User: The starting design is a nanobody against a prefoldin 5-like protein from Trypanosomatidae.

Target sequence: MSVNVYQLPIEQLEGLKEQLDNDMRSLGAAYDGLYNGRCRYQDNHDVVDQYRAVCENAAKTEAAQEVLVCMTSSLFVRGTVVPSDKVLVDVGTGYFLEQSMEHAKKYFTSRAAQIKESMDQVEKTIAVKQRQQNQVIDALQQKTLAMQRYREEHGEE

Starting design: EVQLVESGGGLVQPGGSLTLSCAASGSTSSIYIMAWYRQAPGKKRELVAGIRYSGRTKYADSVKGRFTISRDNAKNSVYLQMNSLRAEDTAVYYCAVRLYSSDSRPHWGQGTLVTVSS

Predicted starting complex, target first:
């Protein structure tokens, strides 16, 4: 803000408070999306390790790993996992890239890091808006107290 | 440093109710997520309920419909209303918070014991 909020009339402060509350709601929603996305990429990294453990155990026990393949929320069929040292990664727009497990983990780590950079930017904006909210709330409280004192001094006559 | 003060634990009969509360202090940063975890003897610590600054909630399946989480952003406080308590709800309950920070680790309270016993 480029103005001294303590000099603004109450009506302008109330409008500014409403604008800042709306800005915080929008920033919160953006942050939620980034937080969820980063968690998904971190989870994907860990799932690759879980899959490696499944493949290693299947090789040890010489047993096919059975899975249920979801056709709909109410219909499943039985299948088996074909062991592989590679995975298919959705790299965006519906394109799948076959990668080694190590390359897939690096991809997910890199994507999580890109999201972290975006989260850092949103975090800075949130901090600025919250400081502005606190100033506007404080200014409104001061004007309310000043009005109450004025009425007490002049209304008791 | 964020400091968390839990209260409201105690002994209660099955079917009874308790309200846990947790107040966060000592931070100038906004708290993004406030949550309750619990740990029963011999079990891993598990999420019970979480609530984001926006008011969005998440519940463990085992408590859905019985517990309600809420928060007061002005007081940096989180509450857990526990209804229809069962013996399996007996645990130490921990308050946890995450700040708006990409590097933020969760901050934990000391825990409050809830015992559900006849």
């Amino acid at each position: 803000m480029s103005v001294n909020v303590y000099q603004l009339p109450i009506e302008q402060l109330e409008g500014l408070k409403e604008q800042l509350d709306n800005d915080m709601r929008s920033l919160g929603a953006a942050y939620d999306g980034l937080y969820n996305g980063r968690c998904r990429y971190q989870d994907n990294h860990d799932v690759v390790d879980q899959y490696r453990a499944v493949c290693e155990n299947a090789a040890k026990t010489e047993a096919a790993q059975e899975v249920l393949v979801c056709m709909t929320s109410s219909l499943f069929v039985r299948g088996t996992v074909v062991p592989s040292d590679k995975v298919l990664v959705d790299v965006g727009t519906g394109y799948f890239l076959e990668q080694s497990m190590e390359h897939a983990k690096k991809y997910f780590t890199s994507r999580a890091a890109q999201i972290k950079e975006s989260m850092d930017q949103v975090e800075k904006t949130i901090a600025v808006k919250q400081r502005q909210q606190n100033q506007v709330i404080d200014a409104l409280q001061q004007k309310t107290l000043a009005m109450q004192r004025y009425r007490e001094e002049h209304g008791e006559e | 440093e964020v400091q968390l003060v839990e209260s409201g634990g105690g002994l209660v009969q099955p079917g009874g109710s308790l309200t846990l509360s947790c107040a966060a202090s000592g931070s100038t940063s906004s708290i993004y997520i406030m949550a309750w975890y619990r740990q029963a003897p011999g079990k891993k610590r598990e999420l019970v309920a979480g609530i984001r600054y926006s008011g969005r909630t998440k519940y463990a399946d085992s408590v859905k419909g019985r517990f309600t989480i809420s928060r007061d952003n002005a007081k940096n406080s989180v509450y857990l209303q526990m209804n229809s308590l069962r013996a399996e709800d007996t645990a130490v309950y921990y308050c946890a918070v995450r700040l708006y920070s990409s590097d933020s680790r969760p901050h934990w309270g000391q825990g409050t014991l809830v015992t559900v016993s006849s």

How does it sit on the target?

Advisor: All three binding loops lie against a helical surface. The structures and outcomes discussed here are computed predictions, not measurements. Numbering runs sequentially along each chain, with no antibody scheme.

In the binder's CDR1, Ser30 hydrogen-bonds to target Gln130, while Tyr32 and Ile33 cover a patch formed by target Tyr31, Asp32 and Tyr35. In CDR2, Arg52 pairs with target Asp32. In CDR3, Tyr100 rests against target Tyr31 and Ile126, Ser101 has a backbone hydrogen bond with that same tyrosine, and Ser102 and Asp103 reach a charged area around target Lys116.

User: Binder Ser102 lies against target Lys116 and Met119, with a hydrogen bond to Asp120 and a backbone one to Arg38. Following S102K, how does the binder compare with the starting design, our reference?

Advisor: It is predicted to bind far worse, with no reliable placement on the target. Lysine is probably too long for this spot, and it brings positive charge near target Lys116 and Arg38.

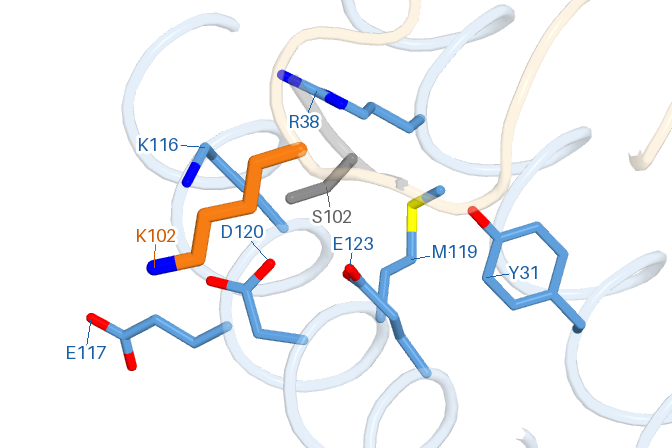
S102K laid onto the earlier pose, with the old side chain gray, the new one orange and target residues, including Arg38, Lys116 and Asp120, blue. The close-ups each come from a single predicted structure, whose polar contacts are dashed; the text counts only contacts that most of the models share.

User: Binder Tyr32 touches target Tyr31, Asp32 and Tyr35 and hydrogen-bonds to the aspartate, while binder Tyr100 meets target Tyr31 and Ile126. Characterise the binding outcome of Y32M/Y100L.

Advisor: Severely impaired binding is predicted, and no dependable pose emerges. Losing both rings may remove much of the flat packing surface, though this candidate cannot apportion the damage.

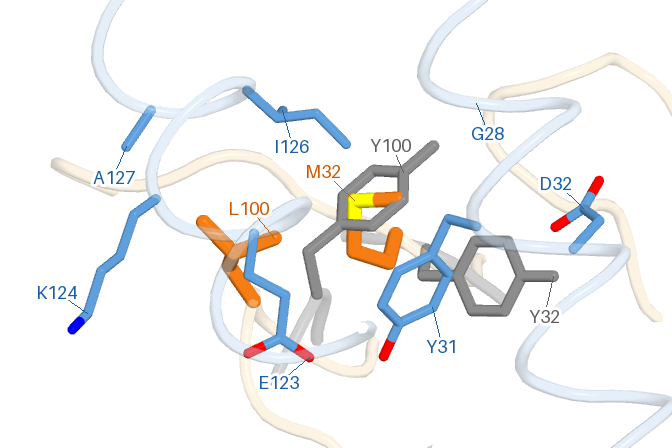
Y32M/Y100L near target Tyr31, Asp32 and Ile126.

User: Where does Y32L alone stand, replacing just the ring that lies against target Tyr31, Asp32 and Tyr35?

Advisor: Far behind the reference in predicted binding, without a settled position. Leucine is hydrophobic but offers neither an aromatic face nor a hydroxyl, so hydrophobicity alone seems insufficient here.

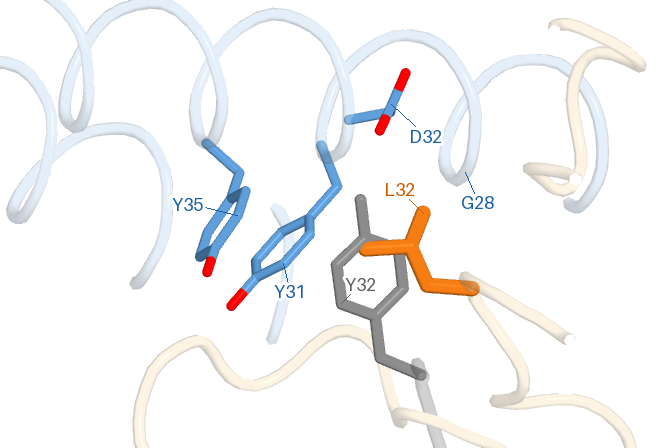
Y32L beside target Tyr31, Asp32 and Tyr35.

User: Binder Arg52 forms a salt bridge with target Asp32, leans on Tyr35 and hydrogen-bonds to Asn36. If we introduce R52S, should we expect improvement?

Advisor: Yes, improvement is expected, and this candidate becomes the reference. Ser52 hydrogen-bonds to target Asp32, while binder Ser54 and Arg56 gain contact with target Gly28 and Asp32, respectively. A backbone hydrogen bond from binder Ser29 to target Gln130 replaces the bond from Ser30. A shorter side chain may let CDR2 settle closer, outweighing the lost salt bridge.

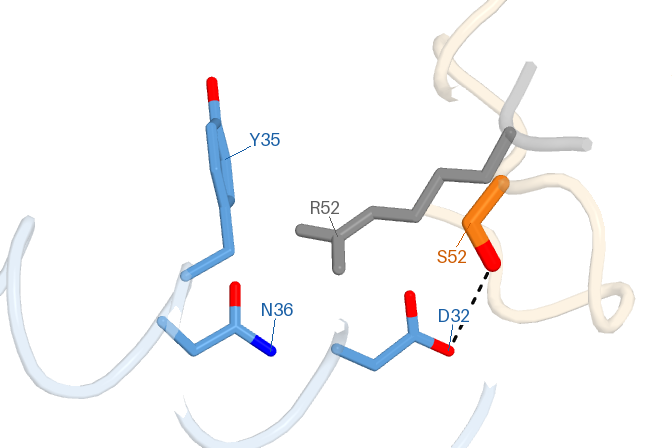
R52S with target Asp32, Tyr35 and Asn36.

User: Binder Ser30 now only grazes target Gln130, and Tyr32 retains its packing and its bond to target Asp32. How does S30D/Y32F compare with the reference?

Advisor: It is predicted to bind far worse, and its placement is uncertain. Phenylalanine lacks the hydroxyl for that bond, while aspartate adds a charge at the interface's edge. Either or both could be responsible.

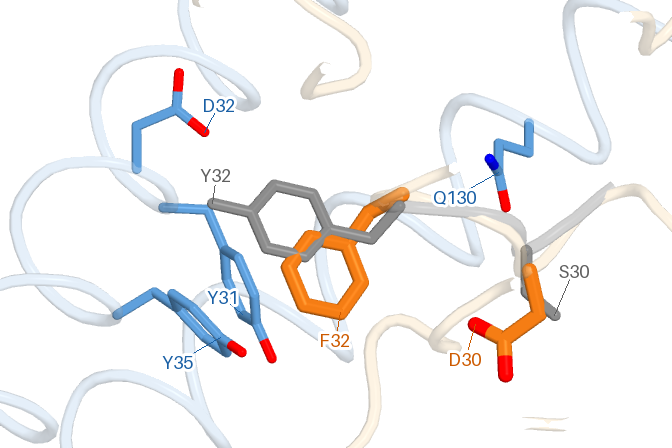
S30D/Y32F laid onto the earlier pose, near target Asp32, Tyr35 and Gln130.

User: Binder Asp103 makes a salt bridge with target Lys116. Characterise the outcome of D103S.

Advisor: Predicted binding is greatly impaired, with no trustworthy pose. Serine is polar but neutral, which suggests that the charge pairing matters.

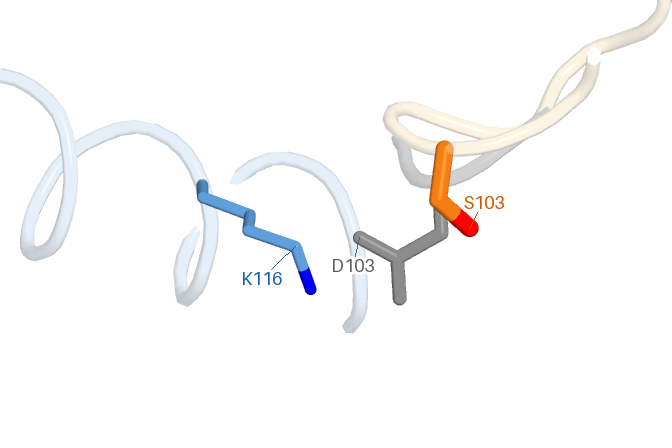
D103S beside target Lys116.

User: Where does D103W stand, with tryptophan replacing that same partner of target Lys116?

Advisor: Far behind the reference, according to the prediction, which finds no convincing arrangement. A large ring apparently substitutes for the negative charge no more successfully than a small hydroxyl does.

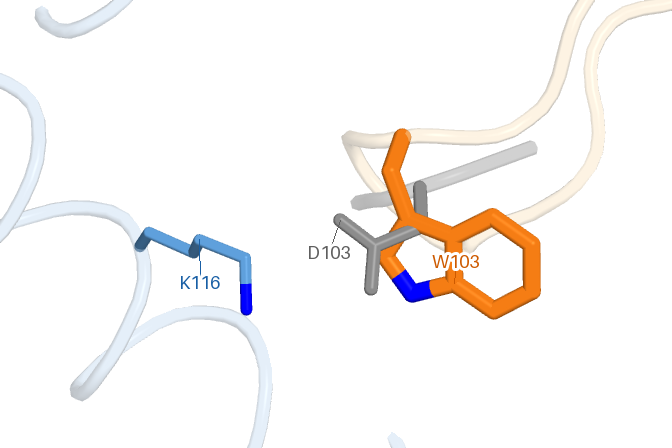
D103W laid onto the earlier pose, beside target Lys116.

User: Binder Ser101 only brushes target Tyr31 and Glu123 in the reference. Should we expect S101Y to help?

Advisor: No, expect a steep decline. Tyr101 merely skims target Glu123 and Ala127. Binder Tyr100 gains a backbone hydrogen bond to target Tyr31, but Ser102 loses its backbone bond to target Arg38 and its packing against Lys116, and binder Ser54 leaves target Gly28. The added bulk seems to disturb other contacts while contributing little itself.

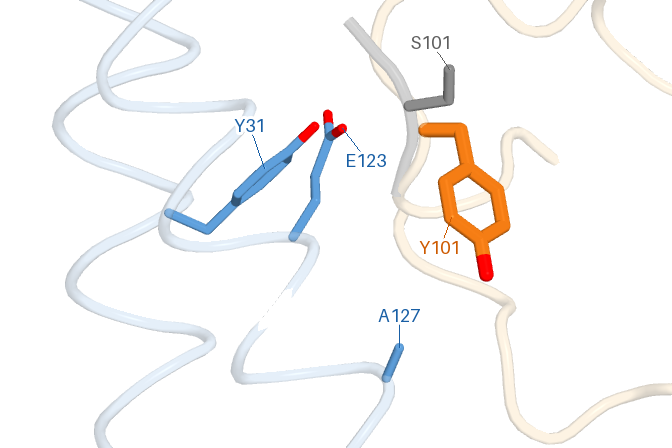
S101Y with target Tyr31, Glu123 and Ala127.

User: Binder Tyr32 lies against the target's two tyrosines and Ser54 against target Gly28, and both hydrogen-bond to target Asp32. Following Y32S/S54R, how does binding compare?

Advisor: It is modelled as far worse than the reference, with no clear docking position. Serine gives up the ring, and arginine may crowd the helix at target Gly28, but their effects cannot be separated.

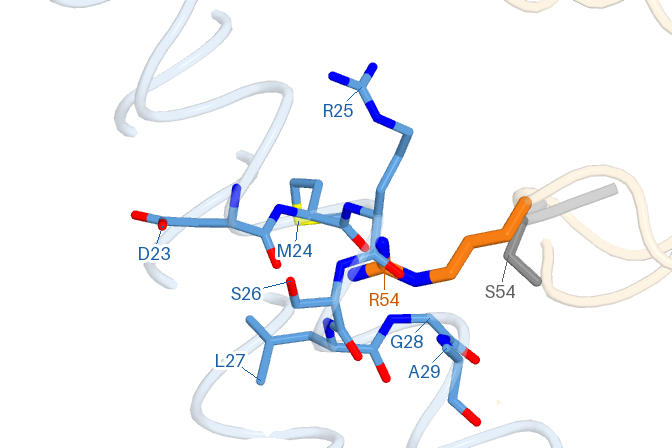
S54R laid onto the earlier pose, near target Met24, Arg25, Gly28 and Ala29.

User: Binder Ile33 rests on target Tyr35. How would you characterise I33V?

Advisor: Heavily impaired binding is predicted, and the binder cannot be placed reliably. Valine is only one carbon smaller, so the reach to target Tyr35 may be critical, although no pose confirms that explanation.

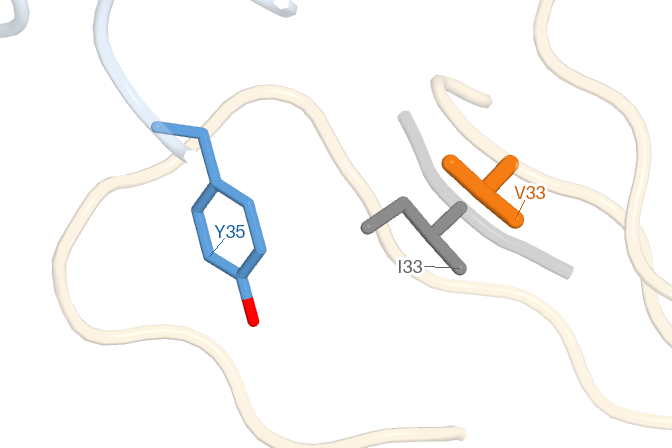
I33V beside target Tyr35.

User: Y32R/D103I replaces both the binder's ring on target Tyr31, Asp32 and Tyr35 and its salt bridge to Lys116. Where does this candidate stand?

Advisor: Far behind the reference in the prediction, with no credible pose. Arginine could in principle pair with target Asp32, but that apparently does not offset removing the ring and the acid together.

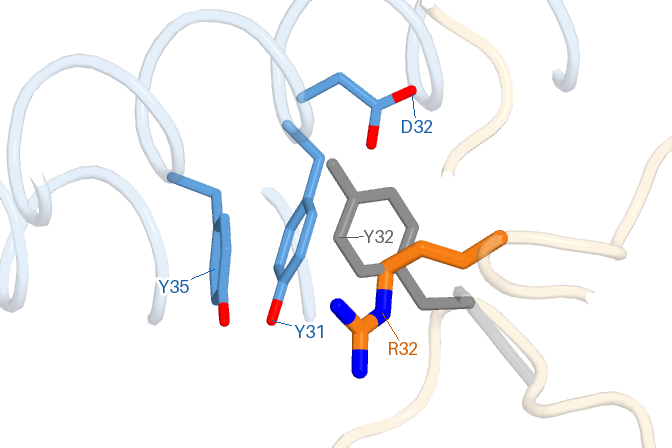
Y32R with target Tyr31, Asp32 and Tyr35.

User: Binder Ser52 hydrogen-bonds to target Asp32, and Ser101 hardly meets target Tyr31 and Glu123. If we introduce S52T/S101N, should the binder improve?

Advisor: Yes, improvement is expected, and both replacements enter the reference. Thr52 keeps the hydrogen bond and also presses against target Asp32, plausibly through its extra methyl group. Asn101 still makes only glancing contact, while binder Ser102 gains a backbone hydrogen bond to target Glu123 and loses its packing against Lys116. Neither replacement can take the credit alone.

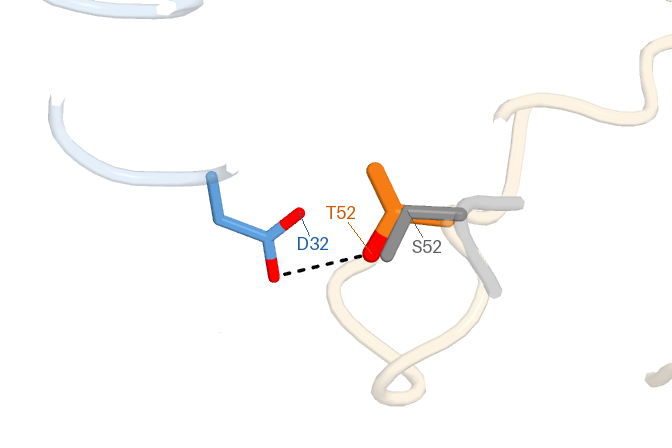
S52T beside target Asp32.

User: Binder Asn101 skims target Tyr31 and Glu123, and Asp103 still pairs with target Lys116. How does N101R/D103K compare with the reference?

Advisor: It is predicted to bind far worse. Arg101 makes a backbone hydrogen bond to target Glu123, but Lys103 finds no lasting partner. Reversing the charge beside target Lys116 is a likely cause, consistent with the other Asp103 replacements, though Arg101 may contribute.

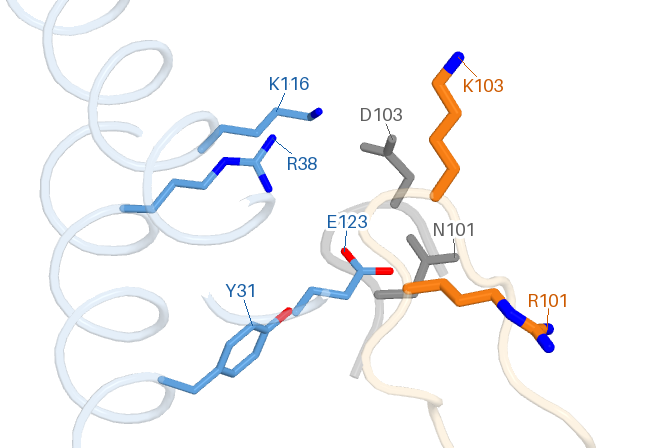
N101R/D103K with target Tyr31, Arg38, Lys116 and Glu123.

User: Binder Tyr100 sits against target Tyr31 and Ile126. Characterise the outcome of Y100F.

Advisor: Improved binding is predicted, making this the reference. Phe100 keeps both contacts and adds target Gly28. Binder Ser102 gains a hydrogen bond to target Lys116 and loses its backbone bond to Arg38, while binder Asp103 comes near the like charge of target Asp120. Without its hydroxyl, the ring probably fits this largely nonpolar patch well enough to cover those costs.

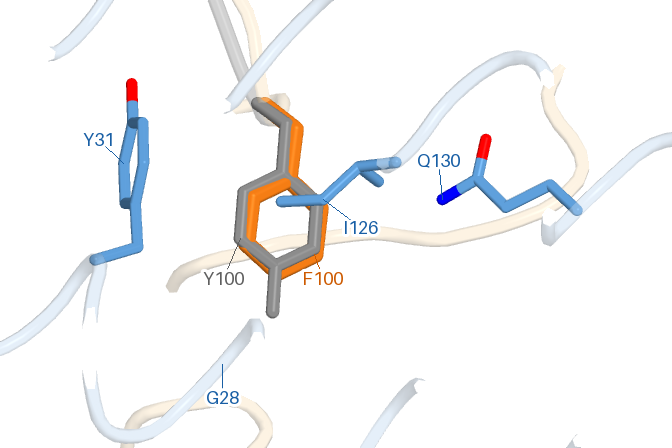
Y100F among target Gly28, Tyr31, Ile126 and Gln130.

User: Where does I33P stand, with proline replacing the binder's isoleucine against target Tyr35?

Advisor: Far behind the reference in computed binding, with no well-defined pose. Like valine, proline has less reach, and it may also distort the CDR1 backbone.

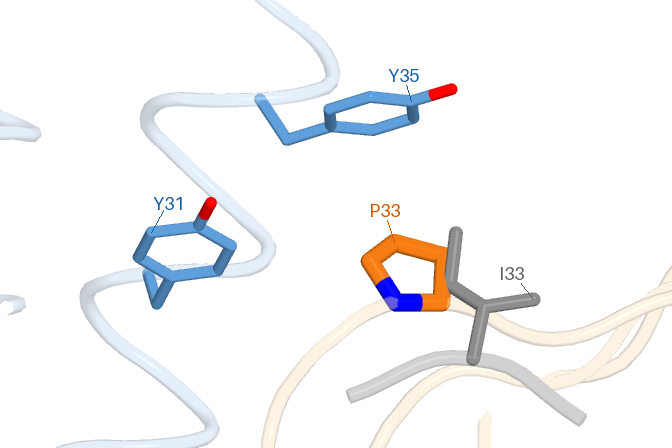
I33P near target Tyr31 and Tyr35.

User: Binder Ser30 lies against target Gln130 in this reference. Should we expect an improvement from S30T?

Advisor: No, expect no meaningful change, so the reference keeps serine. Thr30 touches target Met24 and hydrogen-bonds to Gln130, and binder Ser102 gains a hydrogen bond to target Asp120. There seems to be room for the methyl group, but the contacts do not explain why these additions bring no benefit.

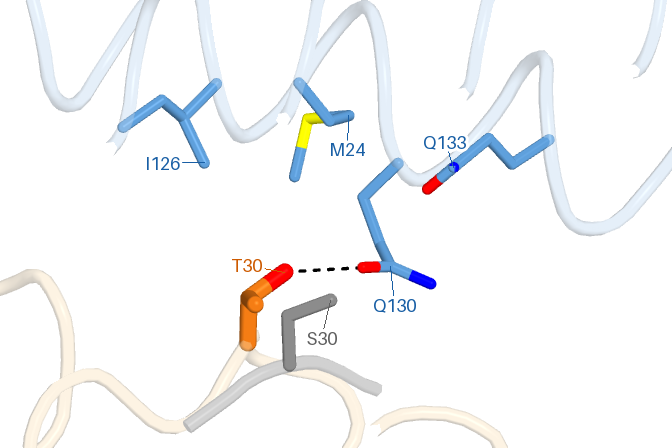
S30T with target Met24, Ile126, Gln130 and Gln133.

User: Binder Tyr53 rests on target Met24, while Ser54 touches target Ala29 and hydrogen-bonds to Asp32. Following Y53F/S54F, how does the binder compare?

Advisor: It is predicted to bind worse than the reference, in a shifted pose. Phe53 only grazes target Gln130, while Phe54 spreads over target Gly28, Tyr31, Asp32 and Ile126. Binder Phe100 loses target Gly28 and Ile126, and binder Tyr32 loses its packing on Asp32, although Asp103 gains a salt bridge to target Arg38. Phe54 appears to compete with Phe100 for one patch, but the replacement at 53 may also matter.

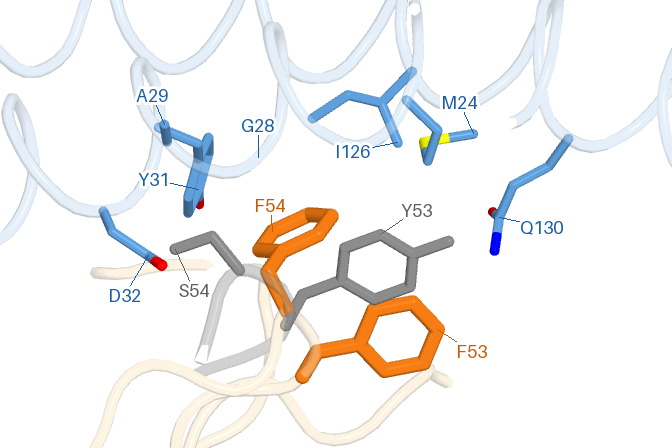
Y53F/S54F near target Met24, Gly28, Tyr31, Asp32 and Ile126.

User: Characterise Y53S, which replaces the binder's ring on target Met24.

Advisor: Impaired binding is predicted, so the reference stays. Ser53 has no consistent contact with the target, and binder Ser54 loses its contact with target Ala29. The tyrosine probably both covers the methionine and helps position its neighbour.

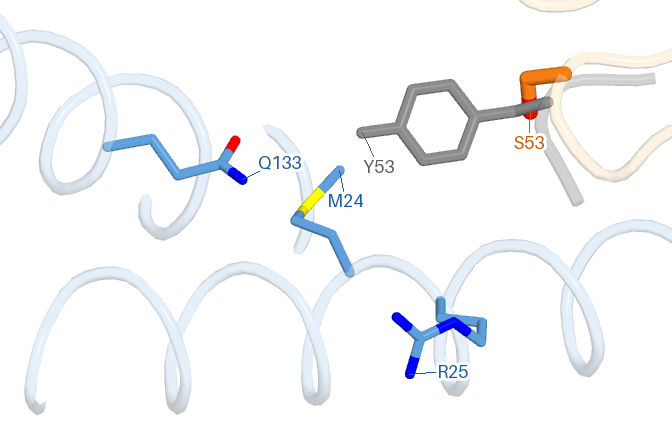
Y53S with target Met24, Arg25 and Gln133.

User: Which design is best overall?

Advisor: The one carrying R52T/Y100F/S101N, which is predicted to bind far better than the starting design.

Final sequence: EVQLVESGGGLVQPGGSLTLSCAASGSTSSIYIMAWYRQAPGKKRELVAGITYSGRTKYADSVKGRFTISRDNAKNSVYLQMNSLRAEDTAVYYCAVRLFNSDSRPHWGQGTLVTVSS

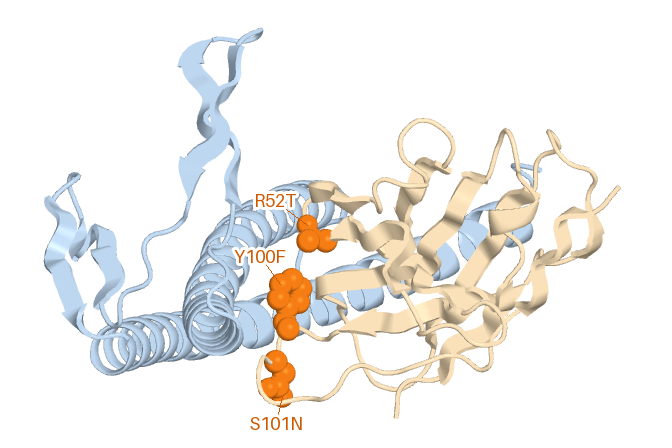
The whole final complex, with the target pale blue, the binder pale orange and the side chains changed by R52T/Y100F/S101N as orange spheres.

User: What does this target want from a binder?

Advisor: The predictions favor close packing around target Tyr31 and Tyr35, with hydrogen bonds to Asp32. In CDR1, that means keeping Tyr32 and Ile33, whereas position 30 accepts serine or threonine. In CDR2, they favor small hydroxyl-bearing side chains at 52 and 54 facing target Asp32, with Tyr53 covering target Met24.

In CDR3, they favor phenylalanine at 100 against target Gly28, Tyr31 and Ile126, a modest polar residue at 101, serine at 102, and a negative charge at 103 for target Lys116.

They argue against shortening binder Ile33, removing the rings at 32 or 53, neutralising or reversing Asp103, and placing long or bulky side chains at 52, 101, 102 and probably 54.